# Designing a nanobody against a Saccharothrix PE domain-containing protein

The target is a PE domain-containing protein from Saccharothrix.

Target sequence: MSDIQLTIDDLHGMLDSHRSLHDDLTETNEQSRLLAQVRPPMPDPATTSFVTAACQAGRAYLDSVETTRQELQTRIAELRASIEQYRKTEQATTDTFKG

Starting nanobody, numbered sequentially along the chain: QVQLQESGGGLVQAGGSLRLSCAASGHTSSINAVGWFRQAPGKEREFVGAILVRSGITSYADSVKDRFTISRDNAKNTVYLEMNNLKPEDTAVYYCAALVVTRDSYSGLETDIYWGQGTQVTVSS

All structures and binding outcomes here are computed predictions, not laboratory measurements.

## Around target Phe50

Q: Binder Leu99, in CDR3, rests against target Phe50. Does L99K give a stronger, weaker or unchanged binder in the prediction?

A: Much weaker, and the model cannot place the binder reliably. Burying a charge against an aromatic, nonpolar patch is probably costly. The starting sequence remains the working design.

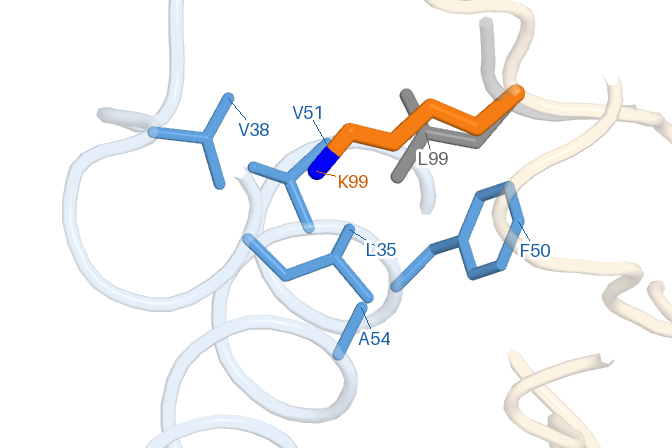
L99K overlaid on the earlier pose near target Phe50, with the old side chain gray, the new one orange and target residues blue. Throughout, dashed lines are the polar contacts of just the one model drawn; the description keeps to bonds found in a majority of the models.

Q: Binder Ala33 and Leu99 contact target Phe50, and binder Gly35 grazes it. Are A33N, G35L and L99I together worth making?

A: Probably not; binding is predicted to fall sharply, with no dependable pose. Larger residues at 33 and 35 may crowd the target's ring, though no single change can be blamed.

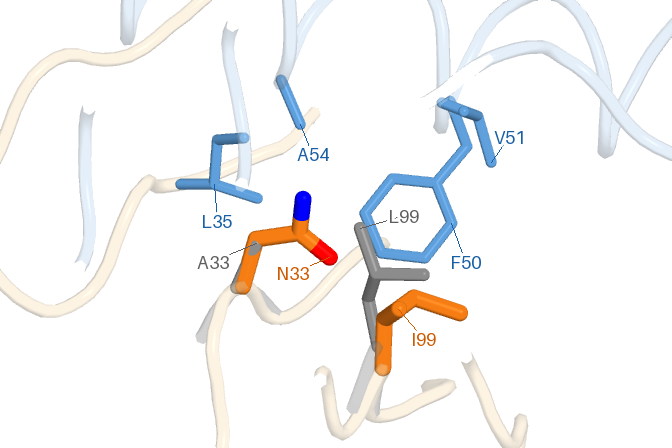
L99I and A33N overlaid on the earlier pose, beside target Leu35 and Phe50.

Q: Could L99F, putting a ring where binder Leu99 meets target Phe50, boost predicted affinity?

A: No, predicted binding stays about level, so leucine stays. The phenylalanine reaches target Leu35, Val38 and Val51 as well as Phe50. The site seems to tolerate a larger hydrophobe without rewarding it.

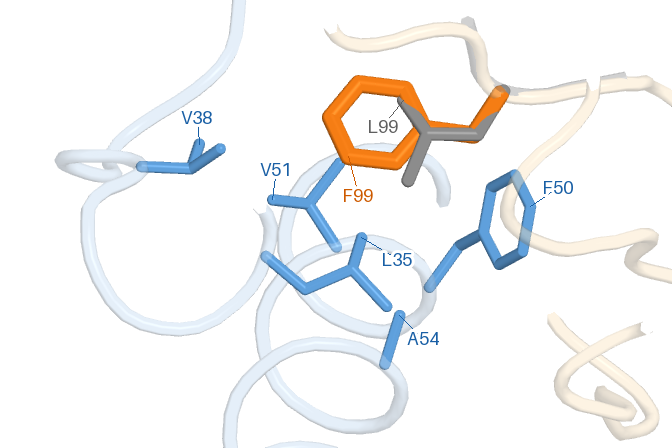
L99F among target Leu35, Val38, Phe50 and Val51.

## CDR2 and the neighbouring loops

Q: Binder Ser55, in CDR2, lies against target Tyr61. Is S55M predicted to strengthen binding, weaken it or leave it alone?

A: Little change is predicted, and serine stays. Methionine keeps Tyr61 and adds target Thr28, but binder Arg54 loses its hydrogen bonds to target Asp24 and Thr28. The gain and losses may cancel.

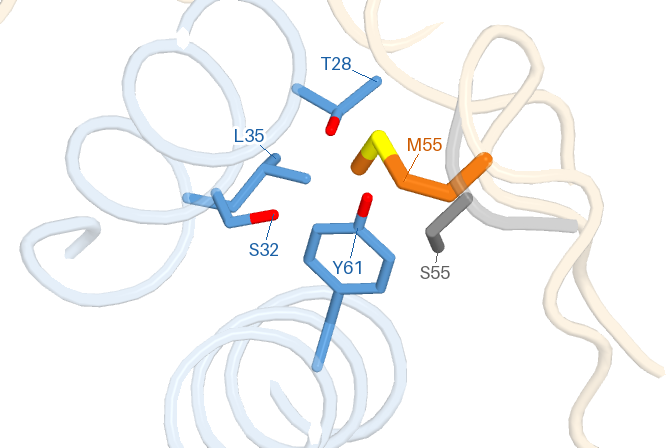
S55M near target Thr28 and Tyr61.

Q: Binder Arg54 forms a salt bridge with target Glu27, hydrogen-bonds to Thr28 and the Asp24 backbone, and touches Gln31. Binder Val34 skims target Phe50, where binder Leu99 sits. Is combining V34I, R54Y and L99V worthwhile?

A: Probably not; far weaker binding is predicted, and no trustworthy pose emerges. Tyrosine cannot replace the salt bridge, but the other changes may contribute too.

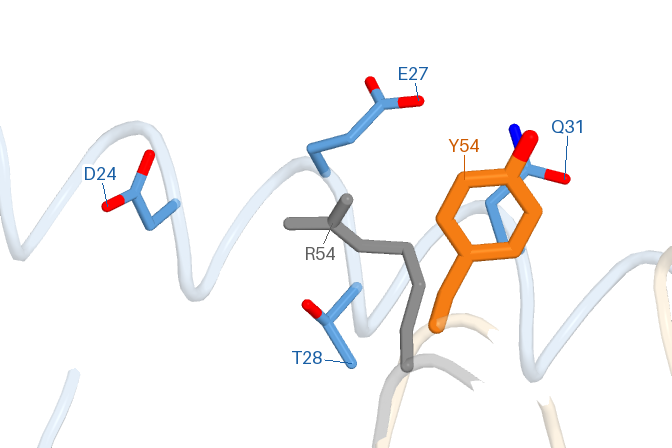
R54Y beside target Asp24, Glu27, Thr28 and Gln31.

Q: In CDR3, binder Val101 contacts target Val38, and binder Arg103 contacts target Leu34. Could V101H with R103I raise predicted affinity?

A: No, modelled binding drops. His101 meets target Leu34 instead of Val38, and Ile103 finds no lasting partner. The pair probably covers this hydrophobic stretch less well.

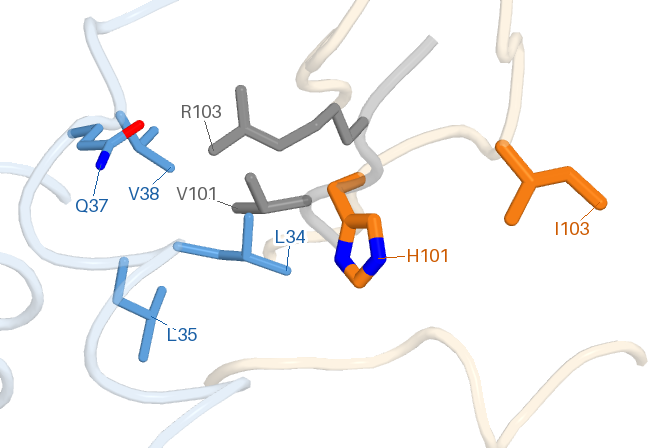
V101H and R103I near target Leu34 and Val38.

Q: Binder Asn32, in CDR1, touches target Gln31 and Leu35, while binder Gly35 brushes target Phe50. Where do N32F and G35I together belong: predicted gain, loss or no change?

A: A large predicted loss, with no settled pose. Both add bulk, so crowding is plausible. This is the second discarded variant that enlarges binder Gly35, though neither isolates it.

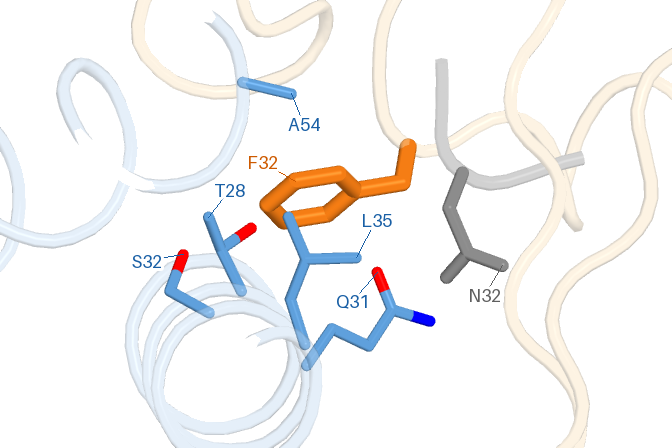
N32F near target Gln31 and Leu35.

Q: Binder Val53, in CDR2, only grazes target Gln31. Is V53T worth a try?

A: Probably, yes. A gain in binding is predicted, and V53T enters the working design. Thr53 hydrogen-bonds to target Gln31, as does the backbone of binder Arg54. Threonine keeps valine's shape while adding a hydroxyl, which likely suits the glutamine's amide.

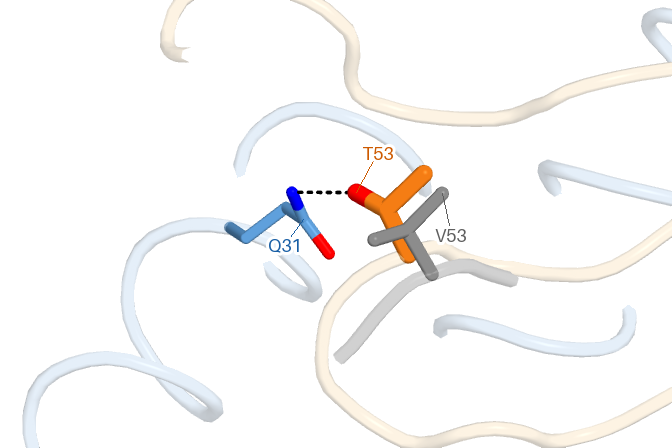
V53T beside target Gln31.

Q: Binder Asn32 leans on target Gln31 and Leu35, and binder Ser55 on target Tyr61. Could N32Q with S55E improve predicted binding?

A: No, it is expected to weaken. Glu55 keeps target Tyr61, but Gln32 has no steady contact. Binder Thr53 loses its hydrogen bond and binder Arg54 its salt bridge to target Glu27. The new acid may disturb that polar network.

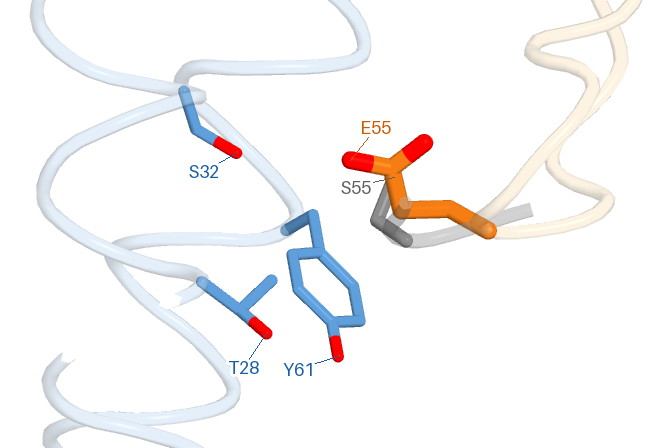
S55E near target Thr28 and Tyr61.

Q: Now take S55D alone, at the same serine beside target Tyr61. Stronger, weaker or level in the model?

A: Far weaker in the model. Asp55 still touches Tyr61, but binder Asn32 and Thr53 lose target Gln31, and binder Arg54 no longer lies against target Glu27. Since neutral methionine is tolerated here, negative charge near the target's acidic residues is the likely problem.

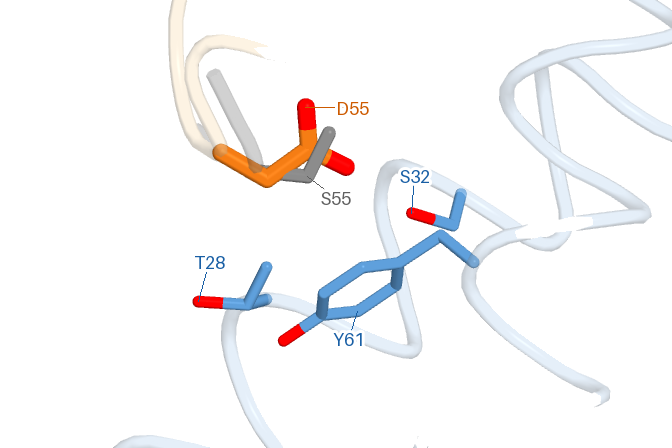
S55D near target Thr28 and Tyr61.

## CDR3 and the target's Leu34 to Pro41 stretch

Q: Binder Leu99 covers target Phe50, and binder Arg103 touches target Leu34. Are L99D and R103K worth making together?

A: Probably not; predicted binding falls steeply and the pose becomes uncertain. The changes are not separated, but the earlier L99K step points to charge at 99 as the likelier cause.

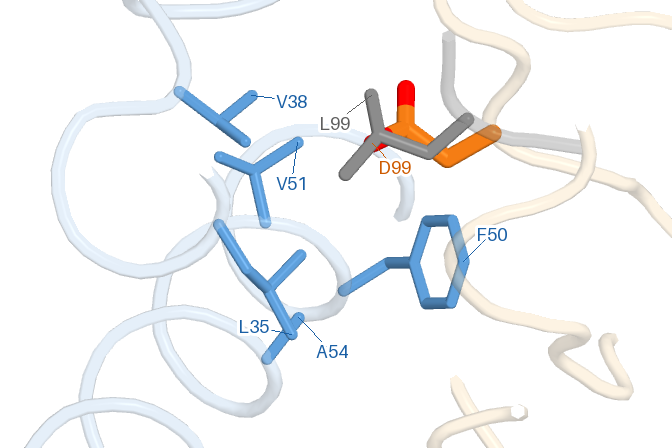
L99D facing target Val38, Phe50 and Val51.

Q: Binder Asp104 has no steady target contact, and binder Thr111 just brushes target Val38 and Pro41. Could D104R with T111S boost predicted affinity?

A: Yes, binding is predicted to improve, and both join the working design. Ser111 hydrogen-bonds to the backbone of target Arg39, while Arg104 has no regular partner. Binder Leu99, Leu109 and Ile113 gain target Val51, Leu34 and Phe50, respectively. The smaller serine may let CDR3 settle closer, though the pair shares the credit.

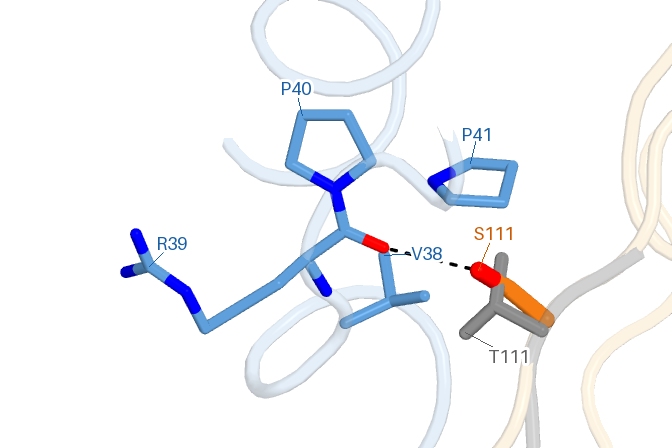
T111S beside target Val38, Arg39, Pro40 and Pro41.

Q: Binder Ser59 skims target Ala53, binder Val101 contacts target Val38, and binder Asp112 has no stable partner. Do S59P, V101F and D112K together make a stronger, weaker or similar binder in the prediction?

A: A stronger one is predicted, and all three are kept. Pro59 rests on target Ala53, Phe101 spans target Leu34, Leu35 and Val38, and Lys112 grazes target Pro41. Binder Arg104 and the backbone of binder Leu109 gain hydrogen bonds to target Gln37. Fuller hydrophobic coverage may outweigh two lost contacts, binder Asn32 with target Leu35 and binder Arg54 with target Asp24.

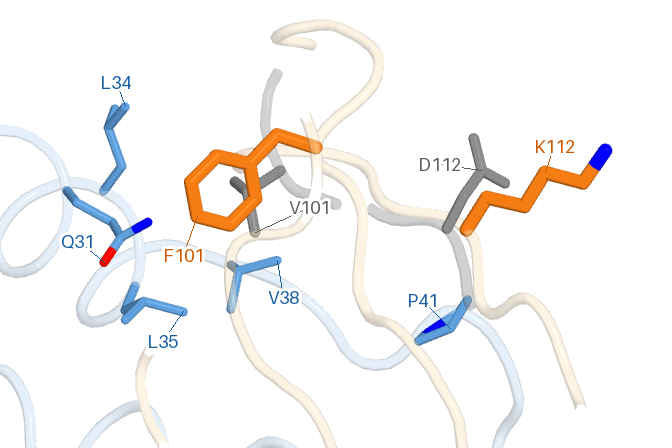
V101F and D112K with target Leu34, Leu35, Val38 and Pro41.

## Across the binding loops

Q: Binder Ile57, in CDR2, sits on target Ala57 and Tyr61. Is I57V worth it?

A: Not for binding; little change is expected, so isoleucine stays. Valine keeps target Tyr61 but loses Ala57, while binder Leu99 picks up target Pro41. The extra carbon seems dispensable.

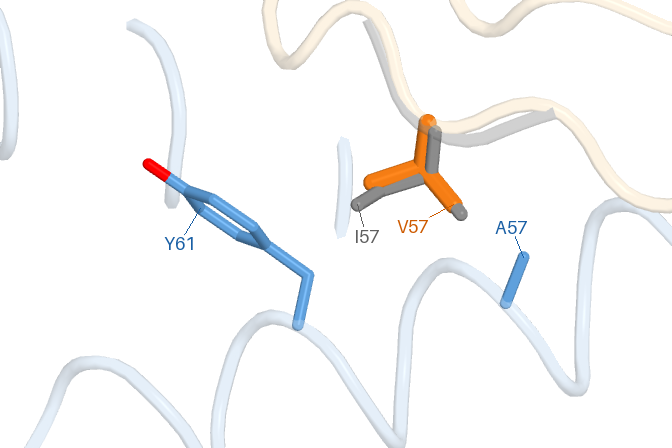
I57V beside target Ala57 and Tyr61.

Q: Binder Asn32 touches target Gln31, and binder Ala50 meets target Phe50. Could N32V with A50V lift predicted affinity?

A: No, computed binding holds roughly steady, and neither is adopted. Val32 adds target Leu35, and binder Arg54 regains a salt bridge to target Asp24. Val50 keeps target Phe50, but binder Ala33 loses it, so the effects may balance.

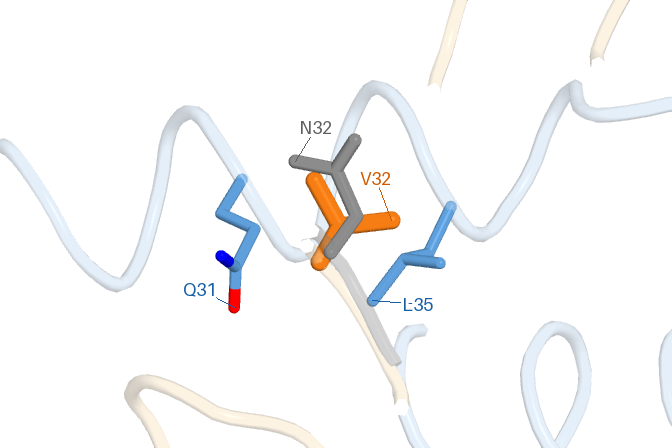
N32V beside target Gln31 and Leu35.

Q: Binder Ser111 hydrogen-bonds to the backbone of target Arg39. Which way does the prediction go for S111D: up, down or nowhere?

A: Predicted binding goes far down. Asp111 only brushes target Val38, Met42 and Val51. Binder Leu109 loses its backbone hydrogen bonds to target Gln37 and Arg39, and binder Arg104 its bond to Gln37. A carboxylate in these largely nonpolar surroundings probably dislodges the loop.

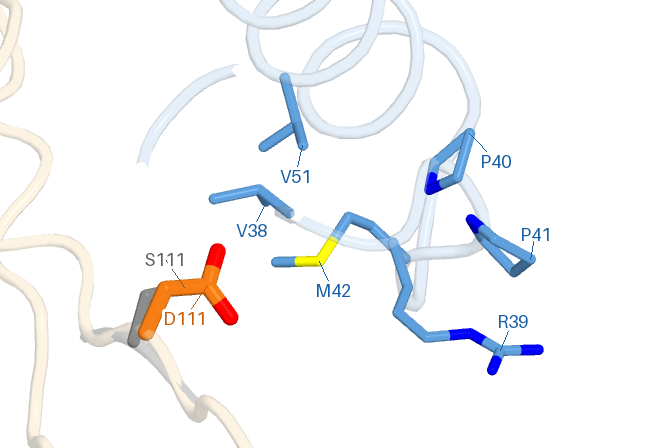
S111D near target Val38, Arg39, Met42 and Val51.

Q: Binder Arg54 engages target Glu27, Thr28 and Gln31; binder Phe101 covers target Leu34, Leu35 and Val38; binder Arg104 bonds to target Gln37. Are R54G, F101V and R104I worth combining?

A: Probably not; a large drop in binding is predicted. Gly54 hardly reaches the target, Val101 keeps only target Val38, and Ile104 has no steady contact. Binder Thr53 also loses its hydrogen bond. Several anchors go at once, so their shares are unknown.

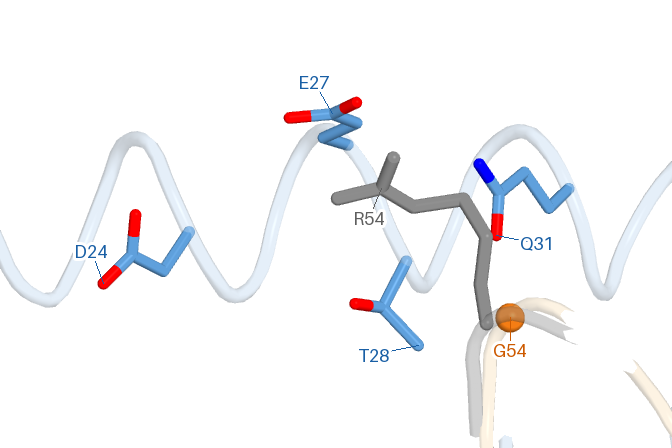
R54G near target Glu27, Thr28 and Gln31.

Q: Binder Asn32 touches target Gln31, binder Thr53 hydrogen-bonds to it, and binder Ile113 contacts target Pro41 and Phe50. Could N32Q, T53I and I113V boost predicted binding?

A: No, a decline is predicted. Gln32 makes only glancing contact, Ile53 has no steady partner, and Val113 keeps target Pro41 alone. New hydrogen bonds, from binder Arg54 to target Asp24 and binder Ser107 to target Arg39, apparently fail to offset the lost hold on target Gln31 and Phe50.

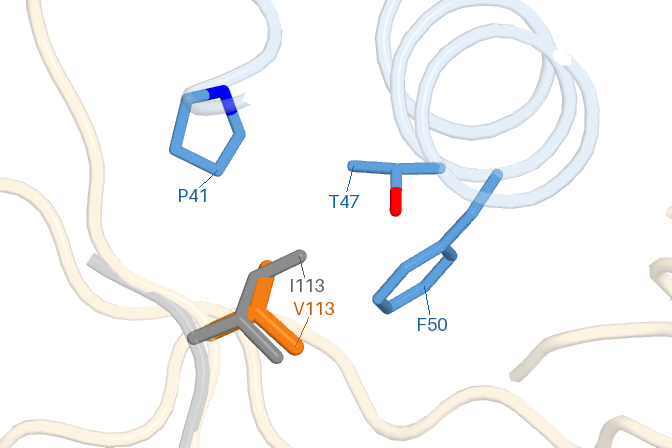
I113V near target Pro41 and Phe50.

Q: Binder Leu109 lies on target Leu34, Gln37 and Val38, and pairs its backbone with target Gln37 and Arg39. Does L109I count as a predicted gain, loss or tie?

A: Roughly a predicted tie, so leucine stays. Isoleucine preserves all these contacts, probably because it is similarly hydrophobic and the hydrogen bonds use only the backbone.

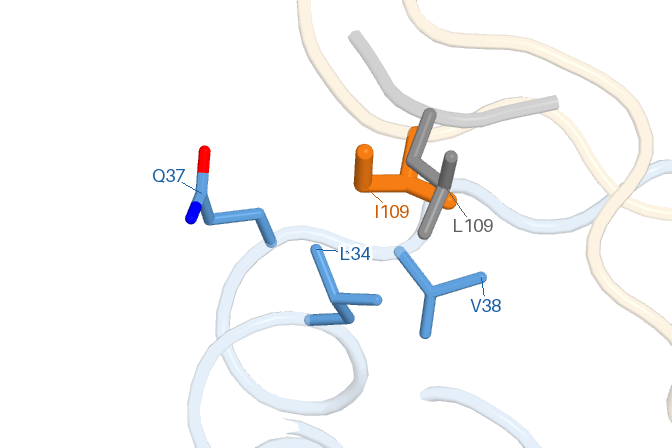
L109I beside target Leu34, Gln37 and Val38.

## What the target wants

The best design carries V53T, S59P, V101F, D104R, T111S and D112K. It is predicted to bind far better than the start, with a confidently modelled interface.

Final sequence: QVQLQESGGGLVQAGGSLRLSCAASGHTSSINAVGWFRQAPGKEREFVGAILTRSGITPYADSVKDRFTISRDNAKNTVYLEMNNLKPEDTAVYYCAALVFTRRSYSGLESKIYWGQGTQVTVSS

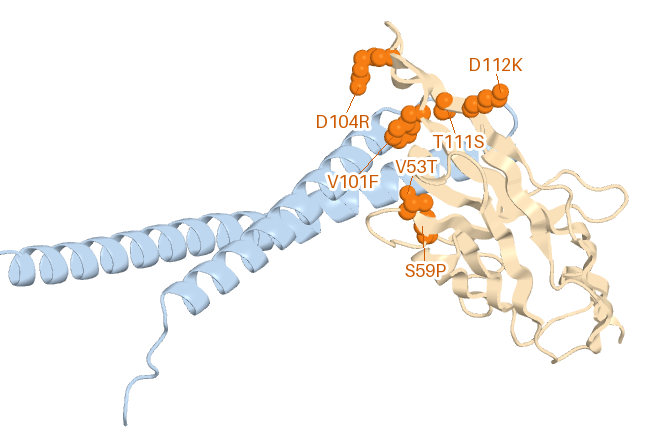
The final complex, with the target pale blue, the binder pale orange and changed side chains as orange spheres.

The predictions favor a nonpolar cradle for target Phe50, formed by binder Ala33, Phe37, Phe47, Ala50, Leu99 and Ile113. Leucine or phenylalanine suits binder position 99. Binder Leu52 and Phe101 extend the coverage over target Leu35, with Phe101 also reaching Leu34 and Val38. Isoleucine or valine serves at binder 57, and leucine or isoleucine at 109.

Around this core, the predictions favor well-placed polar groups: binder Thr53 for target Gln31, binder Arg54 for target Glu27 and Thr28, and binder Ser111 for the backbone of target Arg39. Binder Arg104 and the Leu109 backbone hold target Gln37.

They argue against charge at binder 99 and acids at 55 or 111. Enlarging binder Gly35 or replacing Arg54 also looks risky, although those changes appear only in combinations.